# Fitting a Nanobody to a Helix and Its Neighbouring Loop: A Worked Example

The target is a DUF5619 domain-containing protein from unclassified Chloroflexota. The binder is a nanobody, a single antibody domain that reaches its target mainly through three variable loops, CDR1 to CDR3. Structures and outcomes alike are computed predictions, with no laboratory measurement behind them.

Target sequence: MKTLRLCLGEDIQFHEAQNIANAEAAKYLTDPMVLSWLNRKTGRHSPDVDCCREEGKEAWEIYAESRGGTLRVEMASQYVFIFREGLGNQTI

Starting nanobody: QVQLVESGGGSAQPGGSLRLSCAVSGSISNIFAMGWFRQAPGKQRELVARIISINESINYADSVKGRFTISRDNGWNTVYLQSNSLKPEDSAVYYCNVLIYSSDGLSLKAYWGQGTQVTVSS

Structure prediction before any mutation:
Amino acid sequence: MKTLRLCLGEDIQFHEAQNIANAEAAKYLTDPMVLSWLNRKTGRHSPDVDCCREEGKEAWEIYAESRGGTLRVEMASQYVFIFREGLGNQTI
Amino acid sequence: QVQLVESGGGSAQPGGSLRLSCAVSGSISNIFAMGWFRQAPGKQRELVARIISINESINYADSVKGRFTISRDNGWNTVYLQSNSLKPEDSAVYYCNVLIYSSDGLSLKAYWGQGTQVTVSS
Repeated sequence: MKTLRLCLGEDIQFHEAQNIANAEAAKYLTDPMVLSWLNRKTGRHSPDVDCCREEGKEAWEIYAESRGGTLRVEMASQYVFIFREGLGNQTI
Repeated sequence: QVQLVESGGGSAQPGGSLRLSCAVSGSISNIFAMGWFRQAPGKQRELVARIISINESINYADSVKGRFTISRDNGWNTVYLQSNSLKPEDSAVYYCNVLIYSSDGLSLKAYWGQGTQVTVSS
């Protein structure tokens, strides 16, 4: 999985973080689709699952990998977002 | 319902120029990105250029950098592609693309035009 690491220098809110993550993902993906995320400041994540255990991986990470996650955007000590390519409305 | 209409395609000689336009109409709010993609016969659709609304950053495909320029009007109702120094390899159907935040403010929805043909003679 490709990982982009951002150093933002200041504390940001989740909505702003999602906007920034979408912007970075749009450099590599045609139709960025968020699969999972972690708020490191609160410990909250989406999806709210605790289904599977693997060494060095949390349930929200395993979820995204199993659903075809290909791009990880990390915002240092604040957030992580995992994306896949969405197909959108293609003419083909 | 969002509708995208491309125009400005056609034929050009090598080294020539074309200016593509895409008019976006309908209930347009919360635009995240506007851009151009292209597809030649037998190839996958590829990014040409994209503008991100929140910081107006622009991403170009390496194959068009320095030759193509993407721009938009102040209201985000029209996106343009100025295509200079055209090459036969630029021949493709060019598609306008818009990413709009869904009503929940979290997801993006993609909208595509029907495409406009650009043909550069060899």

Residues are numbered sequentially along each chain, not by an antibody scheme.

## The starting design and how it sits

The modelled nanobody lay across a target helix and the loop and strand that follow it. From CDR1, binder F32 rested on target N22 and A23. From CDR2, R50 used its side chain to hydrogen-bond to the backbone of target A26, L29 and T30, while I52 sat against A23 and I54 against N19.

CDR3 supplied Y101, hydrogen-bonded to target N19; L106, which touched Q18 and hydrogen-bonded to it through its own backbone; L108, against N22 and P32; and A110, against D31. Two framework residues, F37 and W112, leaned on T30. Each variant below is compared with the incumbent, the best design so far.

## F32L with R50N

This variant changed two central binder residues: F32, resting on target N22 and A23, and R50, hydrogen-bonded to the backbone of A26, L29 and T30. The modelled interaction got weaker, and the incumbent stayed. The variant's placement was too uncertain to read new contacts. Asparagine is shorter than arginine and uncharged, so it probably could not replace R50's reach, but the mutations were not separated.

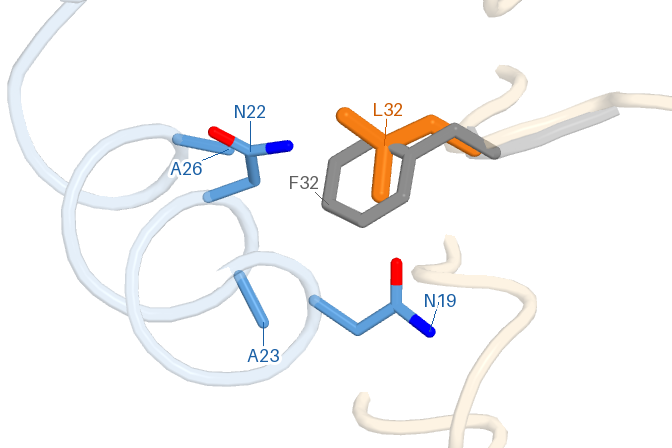
Binder mutation F32L near target N19, N22, A23 and A26, laid onto the earlier design's pose, with the old side chain gray, the new one orange and the target blue. In every panel, a dashed line is a polar contact in that particular model; the description keeps to bonds found in a majority of the models.

## F32W with Y101D

Here F32 became a larger aromatic, and Y101, the hydrogen-bonding partner of target N19, became an acid. The modelled interaction weakened, leaving the incumbent in place. No reliable arrangement emerged for either new side chain. Tryptophan's extra bulk may have fitted poorly over N22 and A23, though the aspartate could equally have contributed.

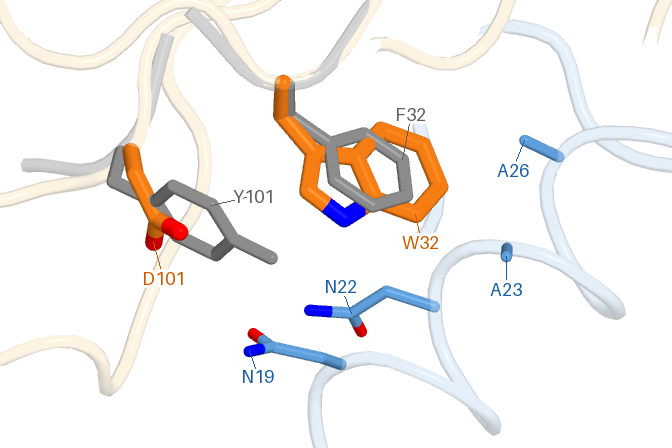
Binder mutations F32W and Y101D near target N19, N22, A23 and A26, laid onto the earlier design's pose.

## N59E with Y101F

N59, in CDR2, only grazed target K27; Y101 again began with its hydrogen bond to N19. The variant gave a weaker modelled interaction and was not carried forward. Its new contacts could not be established. Phenylalanine lacks the hydroxyl of tyrosine and so cannot make that side-chain hydrogen bond, but whether this caused the decline is unclear, especially as glutamate's negative charge might have been expected to suit K27.

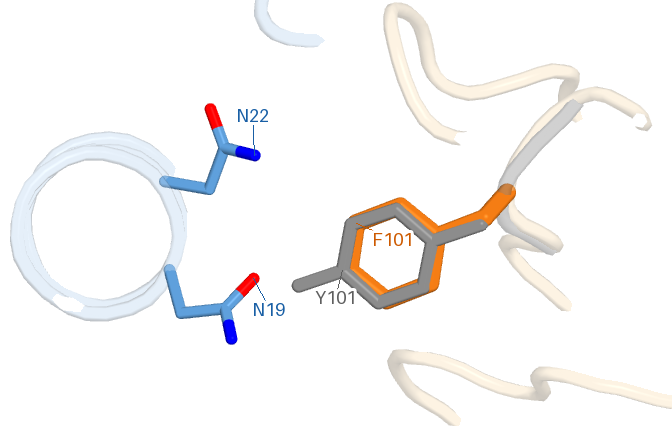
Binder mutation Y101F near target N19 and N22, laid onto the earlier design's pose.

## F32W with G105Y

This variant paired tryptophan at position 32 with a large side chain at G105, a CDR3 glycine that lightly touched target H15. Once more the modelled interaction was weaker, and the incumbent survived. The model gave no dependable view of W32 or Y105 against the target. Both mutations added considerable bulk, a plausible source of poor fit, but neither can be singled out.

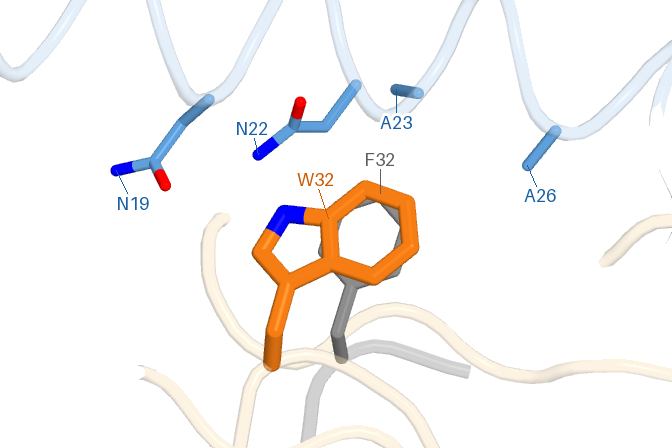
Binder mutation F32W near target N19, N22, A23 and A26.

## L99S with L108F

Both mutations fell in CDR3. L99 brushed target T30, D31 and P32, while L108 sat against N22 and P32. The result was a weaker modelled interaction, so neither mutation was kept. The new contacts remained unresolved. Serine offers less nonpolar surface than leucine beside P32, and phenylalanine is larger than the leucine it replaced; either change could have disturbed the fit.

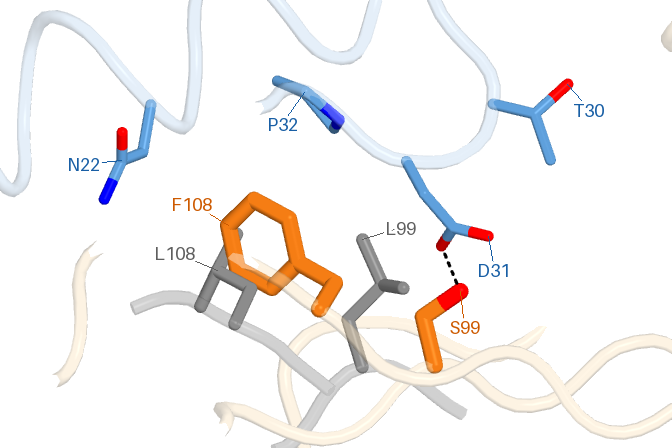
Binder mutations L99S and L108F near target N22, T30, D31 and P32.

## F32Y with I54T

F32, over target N22 and A23, gained a hydroxyl, and I54, against N19, became the more polar threonine. The incumbent held its place because the modelled interaction weakened. Where the new side chains would settle was uncertain. Both mutations added polarity to nonpolar side chains, which may have made burial less favourable.

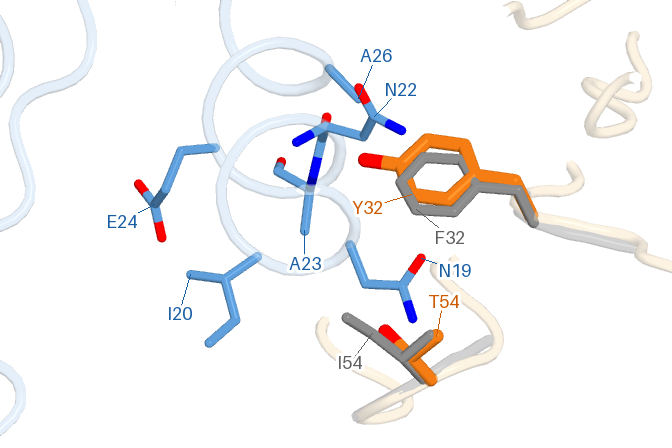
Binder mutations F32Y and I54T near target N19, I20, N22, A23, E24 and A26, laid onto the earlier design's pose.

## R50W

This single mutation tested R50 by itself, replacing the side chain that hydrogen-bonded to the backbone of target A26, L29 and T30. The modelled interaction became weaker, and arginine was retained. No trustworthy set of contacts replaced the old one. Tryptophan is large but uncharged and has far less hydrogen-bonding capacity, so bulk alone probably could not do arginine's work.

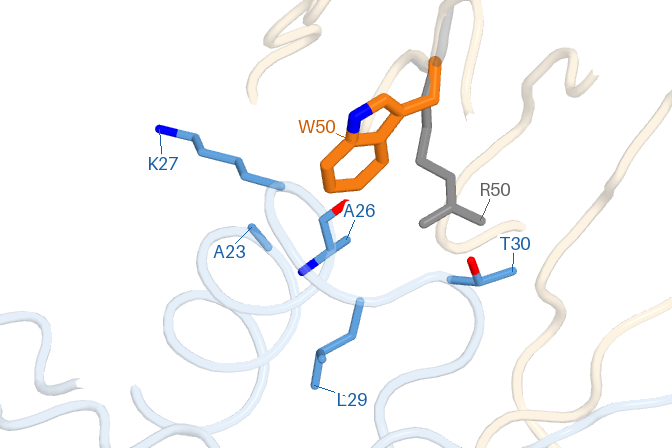
Binder mutation R50W near target A23, A26, K27, L29 and T30, laid onto the earlier design's pose.

## I52S with N59D

Two CDR2 residues changed: I52, which rested on target A23, and N59, at the fringe of K27. The variant lost ground in its modelled interaction, and the incumbent continued unchanged. Its interface could not be read with confidence. Serine gives up most of isoleucine's nonpolar surface, a likely cost beside A23, whereas an acid near lysine should in principle be favourable. The pair does not show how much each mattered.

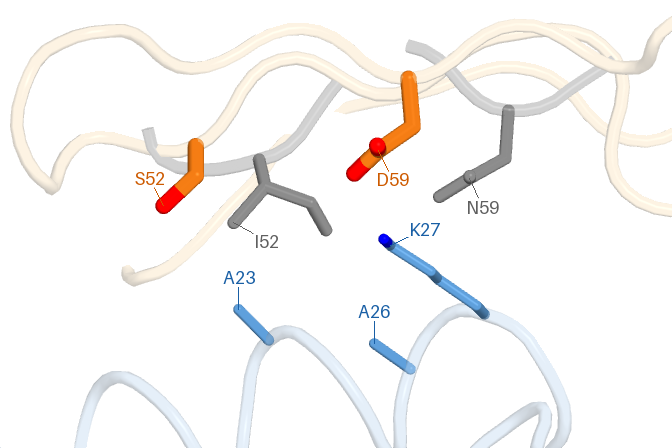
Binder mutations I52S and N59D near target A23, A26 and K27.

## S57D with Y101S

S57, in CDR2, had no steady target contact. Y101 held its hydrogen bond to target N19. With both replaced, the modelled interaction got stronger, and this variant became the incumbent.

D57 now touched K27 lightly, while S101 had no lasting contact and L106 no longer rested on Q18. Opposite charges on D57 and K27 may have helped. The Y101 hydrogen bond was evidently dispensable in this combination, though the separate effects remain unknown.

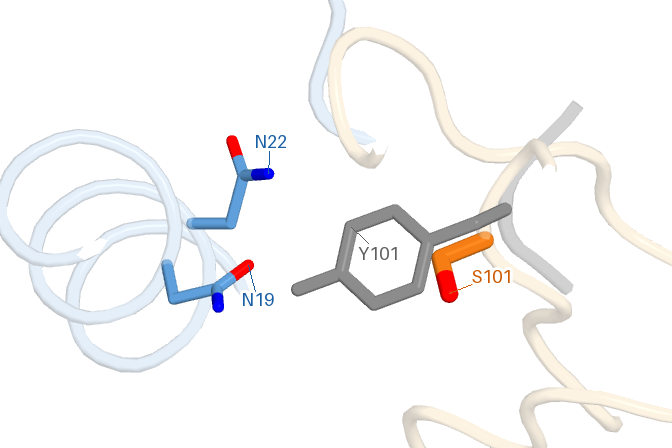
Binder mutation Y101S near target N19 and N22.

## F32L with I54L

From the new incumbent, this variant placed leucine at two nonpolar positions: F32, on target N22 and A23, and I54, on N19. The modelled interaction weakened, so both original residues stayed.

L32 kept the contacts with N22 and A23, while L54 moved to I20 and A23. I52 also gained contact with A26, and D57 with K27. These contacts do not explain the decline; losing the aromatic ring at position 32 is one possible factor.

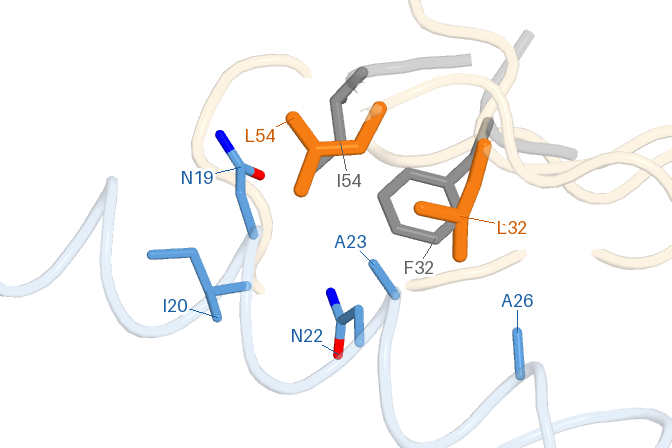
Binder mutations F32L and I54L near target N19, I20, N22, A23 and A26.

## I100V

I100, in CDR3, had no steady contact with the target, and this mutation trimmed it to a slightly smaller nonpolar residue. The modelled interaction was essentially unchanged, and the incumbent was kept. V100 also stood clear of the target. A modest change of size away from the interface would be expected to matter little.

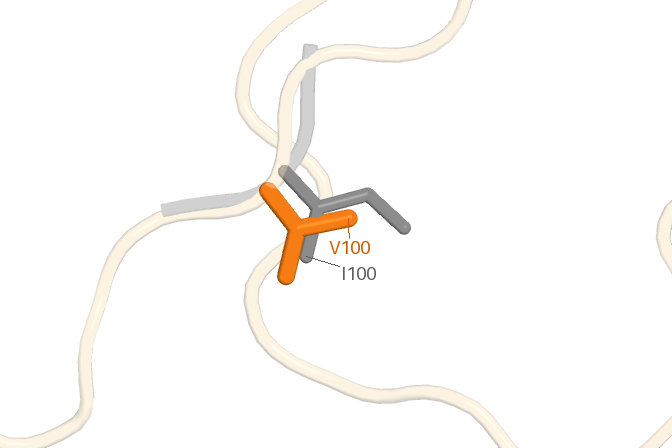
Binder mutation I100V, with no target residue close enough to be drawn.

## I54V with L106F

I54 sat against target N19, and L106 hydrogen-bonded to Q18 through its backbone. Changing both made the modelled interaction weaker, and neither mutation was adopted.

V54 merely skimmed N19, and I52 lost its contact with A23. F106 reached V34 and W37, but the backbone hydrogen bond to Q18 was gone. Valine's smaller side chain may have left position 54 underfilled; the new aromatic contacts did not compensate overall.

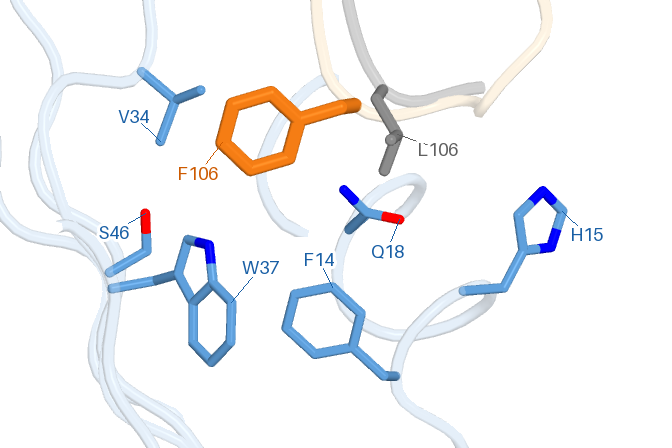
Binder mutation L106F near target F14, H15, Q18, V34, W37 and S46.

## F32M with L99N

This variant replaced F32, over target N22 and A23, with a flexible nonpolar residue, and L99, at the edge of A26, T30, D31 and P32, with a polar one. The modelled interaction became much weaker, and the incumbent remained. No new contact could be assigned securely. Methionine lacks an aromatic ring and asparagine is more polar than leucine, so both may have contributed.

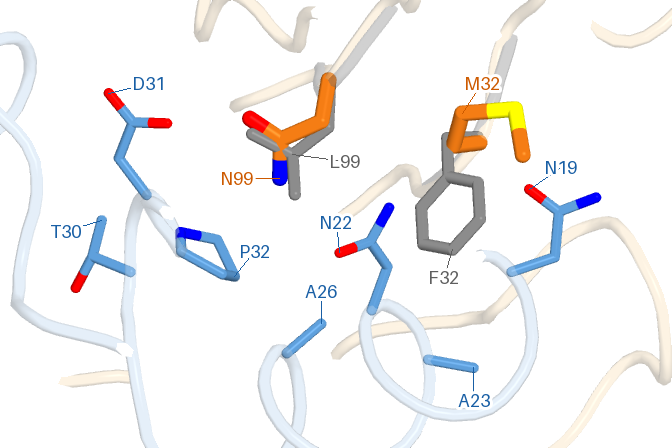
Binder mutations F32M and L99N near target N19, N22, A23, A26, T30, D31 and P32, laid onto the earlier design's pose.

## F32Y with L106G

F32 again gained a hydroxyl, while L106, whose backbone hydrogen-bonded to target Q18, lost its side chain altogether. A large weakening of the modelled interaction followed, and the variant was set aside. Its contacts could not be determined. Glycine removes all of leucine's nonpolar bulk, a plausible loss, but tyrosine's added polarity may also have hurt.

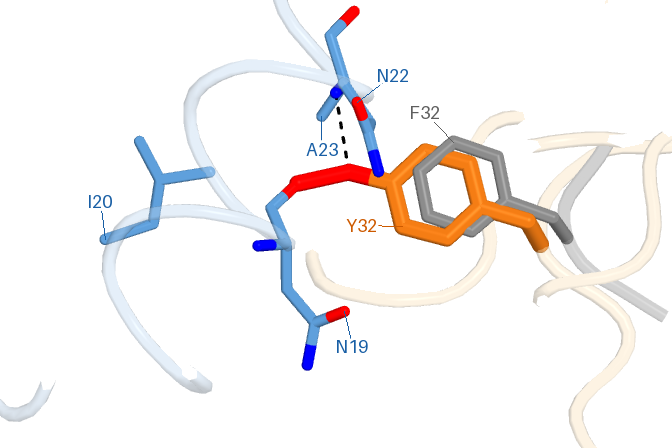
Binder mutation F32Y near target N19, I20, N22 and A23.

## S53R with D104S

S53, in CDR2, made no steady target contact; D104, in CDR3, lightly touched target H15. The two mutations together made the modelled interaction stronger, and both passed into the new incumbent.

R53 still had no steady contact, while S104 lightly touched H15 and Q18. So small a change hardly explains the gain. The variant swapped a negative charge for a neutral residue and added a positive one, but which mutation helped is unknown.

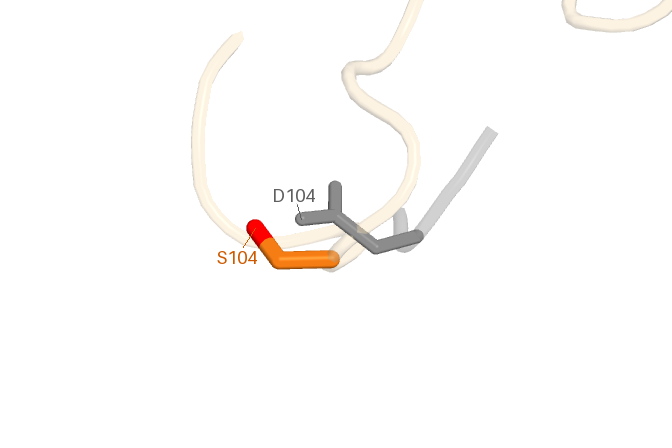
Binder mutation D104S, with no target residue close enough to be drawn.

## A110I

A110, near the end of CDR3, rested on target D31. Replacing it alone with a larger nonpolar residue made the modelled interaction stronger, and I110 joined the incumbent.

I110 covered T30, D31 and G88, and the side chain of N59 gained a hydrogen bond to the backbone of K27. The extra nonpolar surface is the likeliest reason for the gain.

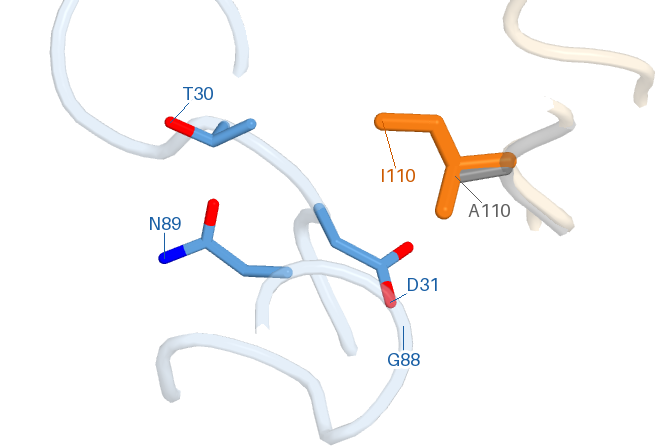
Binder mutation A110I near target T30, D31, G88 and N89.

## R50G with G105A

R50 now touched target T30 as well as hydrogen-bonding to the backbone of A26, L29 and T30; G105 grazed Q18 and N22. Changing both weakened the modelled interaction severely, and the incumbent was retained. The variant had no dependable placement. Glycine cannot supply arginine's side-chain hydrogen bonds, probably a serious loss, although G105A was also present.

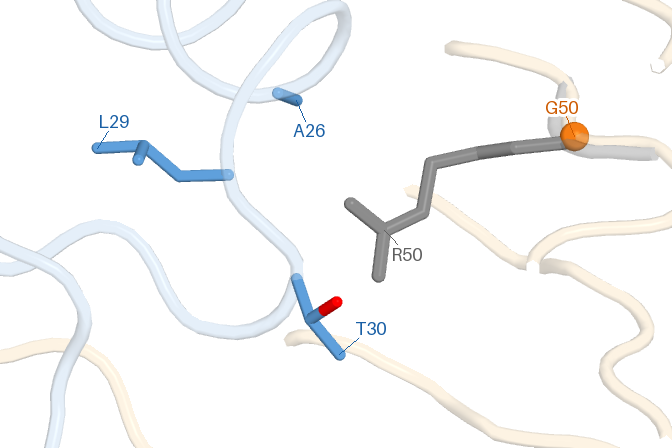
Binder mutation R50G near target A26, L29 and T30, laid onto the earlier design's pose.

## M34L with I110A

M34, in CDR1, had no steady target contact, while I110 covered target T30, D31 and G88. This variant changed M34 and returned position 110 to alanine. The modelled interaction weakened, so the incumbent kept both residues.

L34 remained out of contact, and A110 touched only D31. Alanine's smaller surface probably explains at least part of the loss, consistent with the single A110I mutation, though M34L may have contributed.

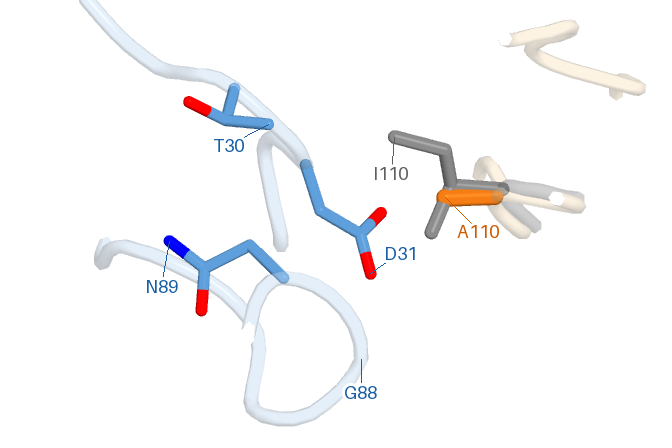
Binder mutation I110A near target T30, D31, G88 and N89.

## The overall best design

The best design carried S53R, S57D, Y101S, D104S and A110I. Its modelled interaction was far stronger than the start's, with a confidently predicted interface.

Final nanobody: QVQLVESGGGSAQPGGSLRLSCAVSGSISNIFAMGWFRQAPGKQRELVARIIRINEDINYADSVKGRFTISRDNGWNTVYLQSNSLKPEDSAVYYCNVLISSSSGLSLKIYWGQGTQVTVSS

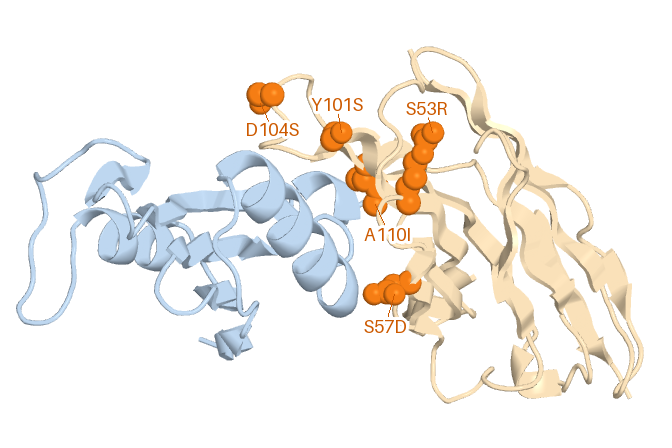
The whole final complex, with the target pale blue, the binder pale orange and the side chains that differ from the start shown as orange spheres.

## What this target wants from a binder

The predictions favor a nonpolar, aromatic anchor over target N22 and A23, supplied by F32. Leucine, methionine, tyrosine and tryptophan all accompanied weaker results, but always beside another mutation. Nearby, I54 suits N19; threonine, leucine and valine did not improve it, again only in pairs.

At position 50, they favor arginine, whose side chain hydrogen-bonds to the backbone of A26, L29 and T30. R50W gives the clearest warning against replacing it; the paired asparagine and glycine variants agree.

Around T30, D31 and G88, position 110 favors a bulky nonpolar side chain: isoleucine alone improved on alanine. L99 and L108 rest on P32, with L108 also on N22, and L106 reaches V34. Keeping these leucines is sensible, though their replacements were never isolated. The framework residues F37 and W112, both on T30, were not tested.

Near K27, N59 should be kept: its side chain bonds to the lysine's backbone, and acids there came only with losses. An acid at position 57 is promising but unproven on its own. Y101's hydrogen bond to N19 can be given up in the right combination. The main things to avoid are losing R50, shrinking position 110, and assuming that more contacts must mean a stronger predicted interaction.